The target is a SUF system NifU family protein from a Deltaproteobacteria bacterium, part of the machinery that assembles iron-sulfur clusters.

Target sequence: MLSTADPLDALYRDVVLEHYRKPRNRKPLNHPSASALVQNPLCGDQVRVEIRLERDRLSEVSVRARGCSITVAAGSVMTELVRGCSAQEVRGLMTALRQIVYGEPAASALDDRLRAFARVAQLPARERCALLPWEGLVQALESDSSAA

The starting design, a helical minibinder of 94 residues: NKVTLEDAEFFLLDLLKFVVRQVGSKSAKKMAKKFRKEFKKLRGASAKEVERFLNDLEKALKKEAKGADKKIRTSVEYQQKFLRSFLKEALANQ

The site on the target included a helical face carrying R13, V16, L17, Y20 and R21, a patch around C43, D45, C68 and S69, and a stretch where nonpolar L123, P124 and A125 lay between R119 and R126. The starting binder met these surfaces with its first and fourth helices. All structures and outcomes here were computed, not measured.

Trial 1 combined F10Y and D14I, and this variant was predicted to bind far less tightly than the starting design. On binder helix 1, F10 had rested against target Y20, while D14 had hydrogen-bonded to both the side chain and backbone of target S69. The variant could not be placed reliably on the target. Isoleucine cannot make those side-chain bonds, a plausible cause, although the hydroxyl added at position 10 may also have mattered.

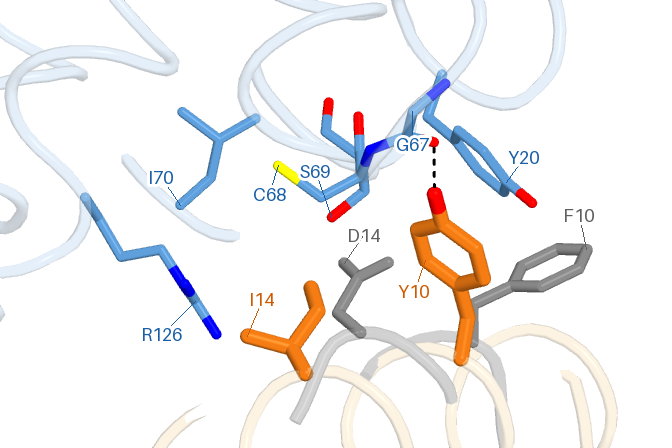
Binder mutations F10Y and D14I are shown near target Y20, S69 and R126, with old side chains in gray, new ones in orange and target residues in blue. In every panel, a dashed line is a polar contact in that particular model; a bond that most other predictions lack is treated as absent in the text.

In trial 2, the form carrying S75T and F82L performed better than the starting design in the predictions. On helix 4, S75 had contacted target P124 and bonded to its backbone; T75 instead lay against target L123 and A125 and bonded to the A125 backbone. Threonine keeps a hydroxyl and adds a methyl group, which may suit this nonpolar stretch. Binder L82 kept the contact with target L2 but gave up Y12. Among other shifts, binder D14 gained a salt bridge to target R126, and binder F11 reached target L17 while binder F86 left it. Neither mutation could be credited alone, and both were carried forward.

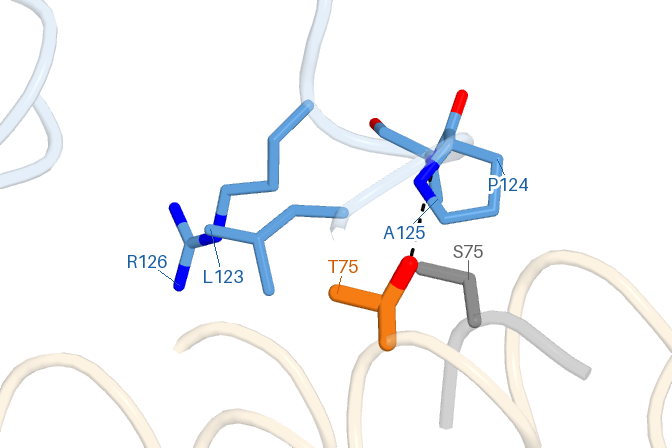
Binder mutation S75T is shown beside target L123, P124, A125 and R126.

Trial 3 introduced K71Y and T75Y, which made the modelled interaction far weaker relative to the best design so far. Binder K71 had touched target P124, next to the contacts of T75. No dependable arrangement emerged for the variant, perhaps because two aromatic rings were too bulky where helix 4 approached the target backbone.

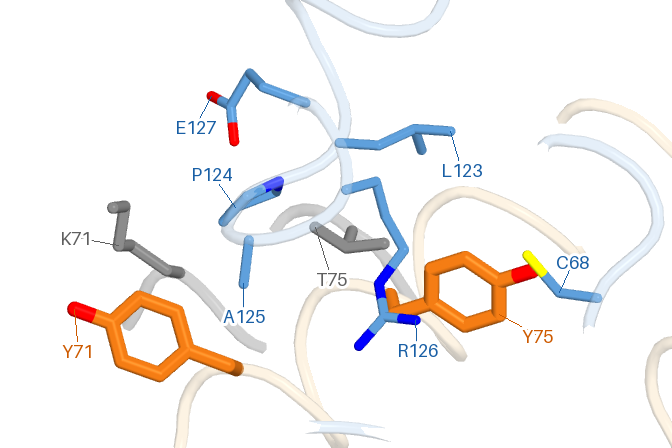
Binder mutations K71Y and T75Y are shown with target C68 and L123 through E127.

With L82R in trial 4, predicted binding worsened sharply. The leucine had leaned on target L2, and with arginine the binder's placement became uncertain. A long, positive side chain may be a poor replacement for a nonpolar one so near target R13.

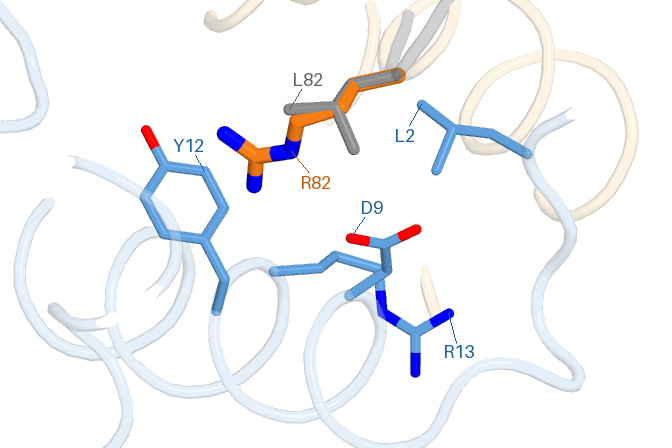
Binder mutation L82R, overlaid on the earlier design's pose, is shown near target L2, D9, Y12 and R13.

Trial 5 brought N55D, I72V and F86L, whose expected effect was stronger binding than the best design so far. Position 55, on helix 3, had no lasting target contact in either form, and position 72 only grazed target A125. On helix 4, L86 lay against target R13, as F86 by then had. Elsewhere, binder K71 regained contact with target A125 and binder Q79 settled against target R126, while binder D14 lost a backbone hydrogen bond to R126. These small shifts did not reveal which mutation helped. All three were kept.

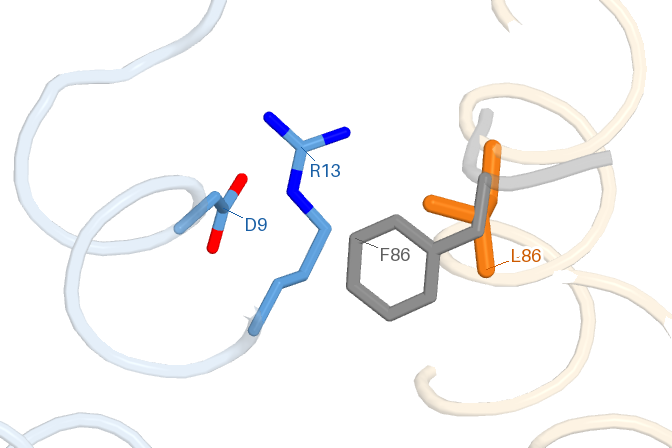
Binder mutation F86L is shown near target D9 and R13.

The Q79W and E89Y variant of trial 6 was predicted to bind much less tightly than the best design so far. Both helix 4 positions had engaged target arginines, Q79 through a hydrogen bond to R126 and E89 through a salt bridge to R13. The variant gave no trustworthy complex. Large, uncharged rings probably served these arginines poorly, though the two effects could not be separated.

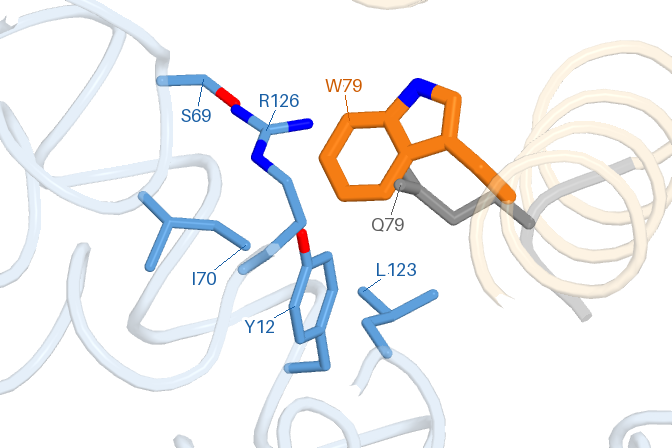
Binder mutation Q79W is shown among target Y12, S69, L123 and R126.

In trial 7, the Q79E form was computed to perform better against the target than the best design so far. Glutamate preserved the contact with target L123 and turned the hydrogen bond with R126 into a salt bridge, although binder T75 lost a contact with that arginine. Because glutamine and glutamate are nearly the same size, the added negative charge was the likely benefit. Q79E was carried forward.

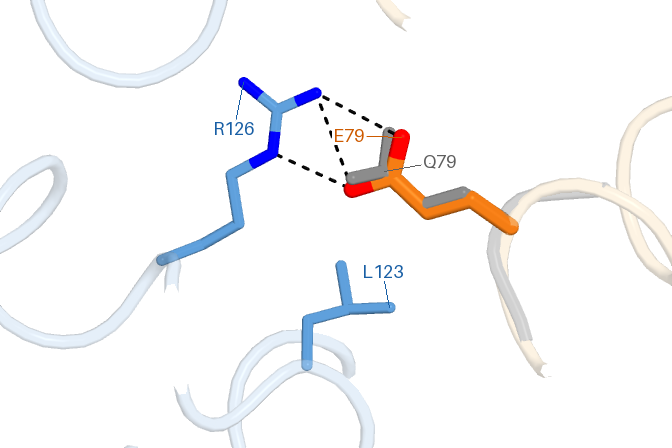
Binder mutation Q79E is shown with target L123 and R126.

Trial 8 joined K2L, Y78E and L82K, making the predicted interaction far weaker relative to the best design so far. Binder K2, in a loop, had no persistent partner by then, and L82 only brushed target D9. Binder Y78, on helix 4, had hydrogen-bonded to target R119 and lain across R119, Q122 and L123. The variant had no reliable placement to inspect, but its result echoed L82R, again suggesting that position 82 disfavored positive charge.

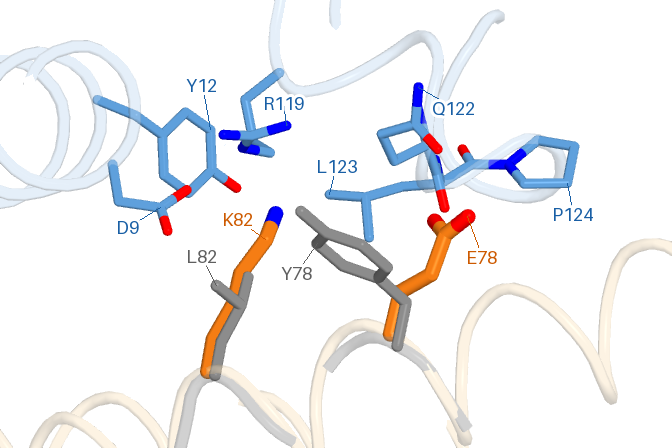
Binder mutations Y78E and L82K, overlaid on the earlier design's pose, are shown near target D9, Y12, R119 and L123.

With A47K in trial 9, predicted binding held at about the same level. Neither alanine nor lysine at this helix 3 position made sustained contact with the target, which probably explained the indifference. The mutation was not kept.

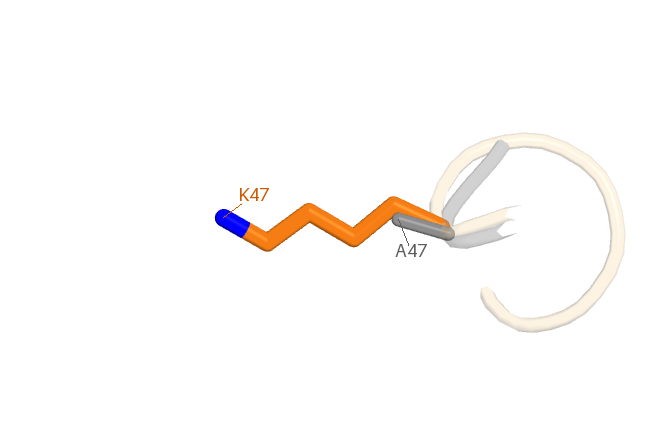
Binder mutation A47K is shown with no target residue close enough to draw.

In trial 10, the expected effect of F11P was much weaker binding. From helix 1, F11 had covered target R13, V16 and L17, whereas proline touched only Y20. The salt bridge from binder D14 to target R126 also disappeared, as did contacts made by binder K71 and L86. Proline offers less nonpolar surface and lacks the backbone hydrogen that helices rely on, so it may have disturbed both packing and shape.

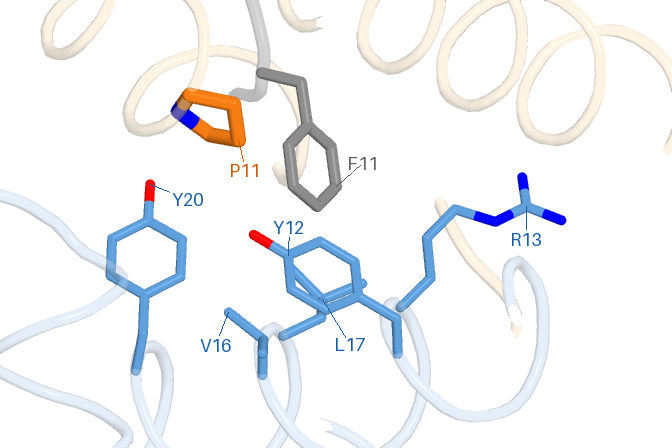
Binder mutation F11P is shown against target R13, V16, L17 and Y20.

Trial 11 tested N1H, R21S and E89V, and this variant was modelled as binding less tightly than the best design so far. Binder R21, on helix 1, had reached target C43 and bonded to its backbone, but the short serine found no steady partner. V89 gave up the salt bridge to target R13 and merely skimmed target T4, and binder L86 lost R13 as well. At the binder's tip, H1 hardly met the target. Either lost polar link could have accounted for the decline.

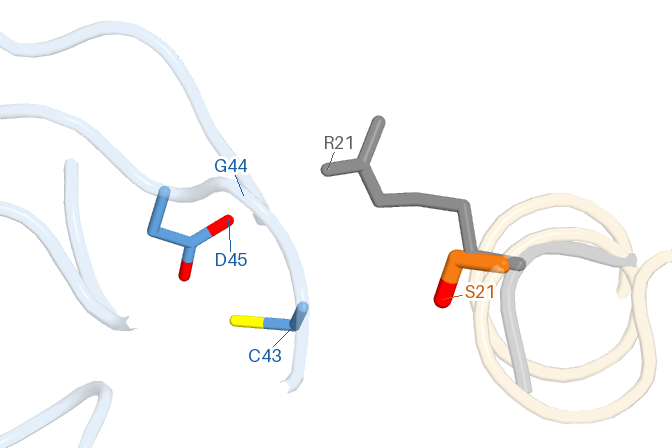
Binder mutation R21S is shown beside target C43, G44 and D45.

With E6S, F10Y and D14E in trial 12, computed binding worsened greatly. On helix 1, S6 lost a marginal contact with target R21, and Y10 kept target Y20 and S69 but no longer met V16 and L17. E14 lay against target C68 and S69 without aspartate's hydrogen bonds to S69 or its salt bridge to R126. This suggested that length mattered at position 14 as well as charge, although both substitutions tried there came with F10Y.

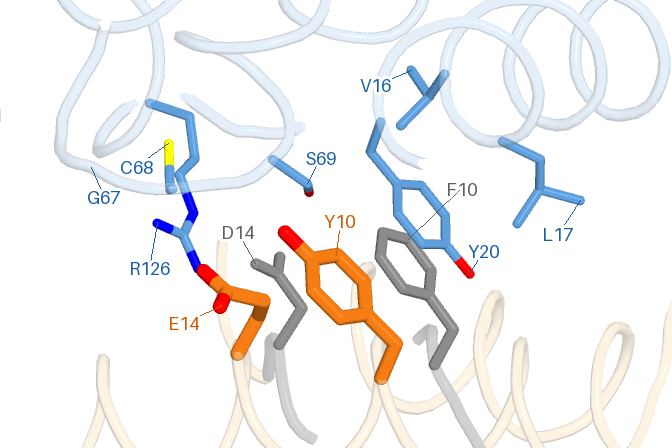
Binder mutations F10Y and D14E are shown with target V16, L17, Y20, S69 and R126.

Trial 13 paired T74I with Y78E, leaving the predicted interaction about as strong as in the best design so far. On helix 4, I74 touched target P124 just as threonine had. E78 exchanged tyrosine's broad packing and hydrogen bond for a salt bridge to target R119, possibly an even trade. That made Y78E less likely to have been the sole cause of the loss in trial 8. Neither mutation was retained.

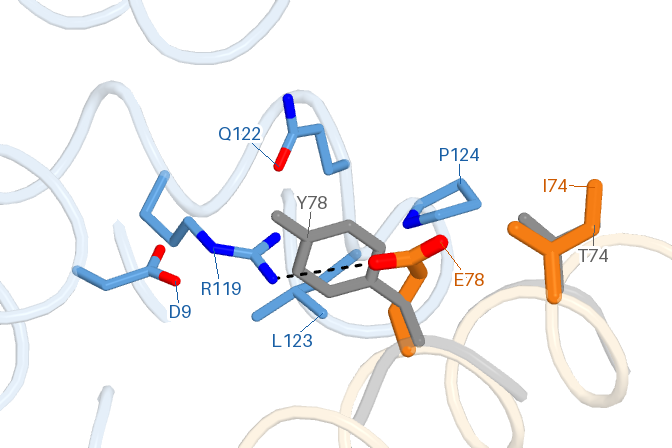
Binder mutations T74I and Y78E are shown near target R119, Q122, L123 and P124.

With R21K in trial 14, modelled binding was essentially unchanged. The binder's lysine gave up the contacts with target C43 but formed a salt bridge to target D45, which apparently compensated. The best design so far kept its arginine.

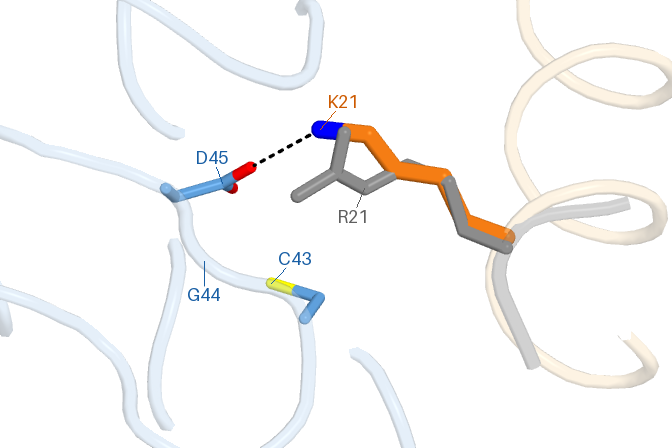
Binder mutation R21K is shown beside target C43, G44 and D45.

Trial 15 combined V72F and E79R, and the expected effect was far weaker binding. Binder V72 had only grazed target A125, whereas E79 had paired with target R126. No credible complex was obtained. Repulsion between the new arginine and R126 was a natural explanation, though the bulk of F72 may have contributed.

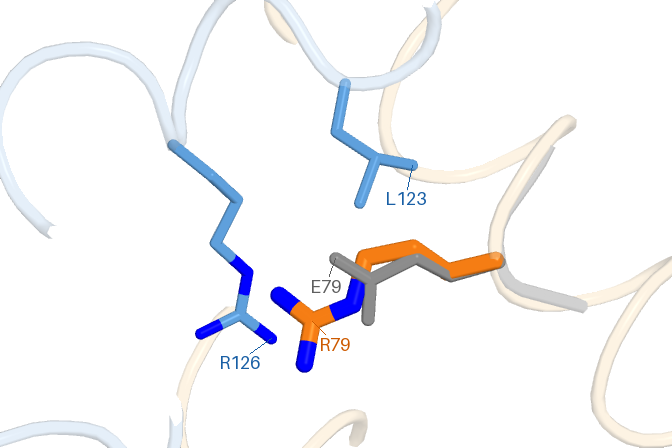
Binder mutation E79R, overlaid on the earlier design's pose, is shown with target L123 and R126.

The best design overall came from trial 7 and carried N55D, I72V, S75T, Q79E, F82L and F86L. It was predicted to bind far better than the starting design, with a confidently modelled interface.

Final sequence: NKVTLEDAEFFLLDLLKFVVRQVGSKSAKKMAKKFRKEFKKLRGASAKEVERFLDDLEKALKKEAKGADKKVRTTVEYEQKLLRSLLKEALANQ

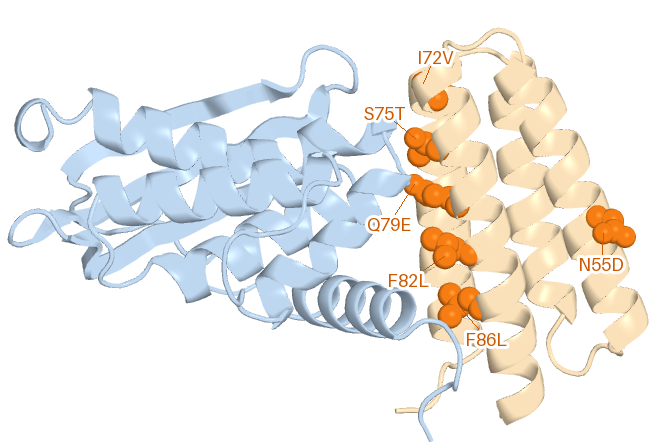
The whole final complex is shown with the target in pale blue, the binder in pale orange and the side chains that differ from the start as orange spheres.

Against this target, the predictions favored acidic binder residues facing the target's arginines: D14 and E79 at R126, E89 at R13, and D7 at R21. The evidence was cleanest for E79, the only gain from a single mutation. On helix 1, they favored phenylalanines at 10 and 11 against target V16 and L17, a short aspartate at 14 bonding to target S69, and arginine or lysine at 21 to reach target C43 or D45. Binder F18 also covered target A125 and R126, but was never varied.

On helix 4, the favored design had a compact threonine at 75 and leucines at 82 and 86, while position 78 could meet target R119 with tyrosine or, alongside T74I, glutamate. The predictions argued most directly against proline at 11 and positive charge at 82. With less certainty, since the mutations came in groups, they also disfavored aromatic rings at 71, 72, 75 and 79, arginine at 79, replacing F10 or D14, and removing the charged side chains at 21 and 89.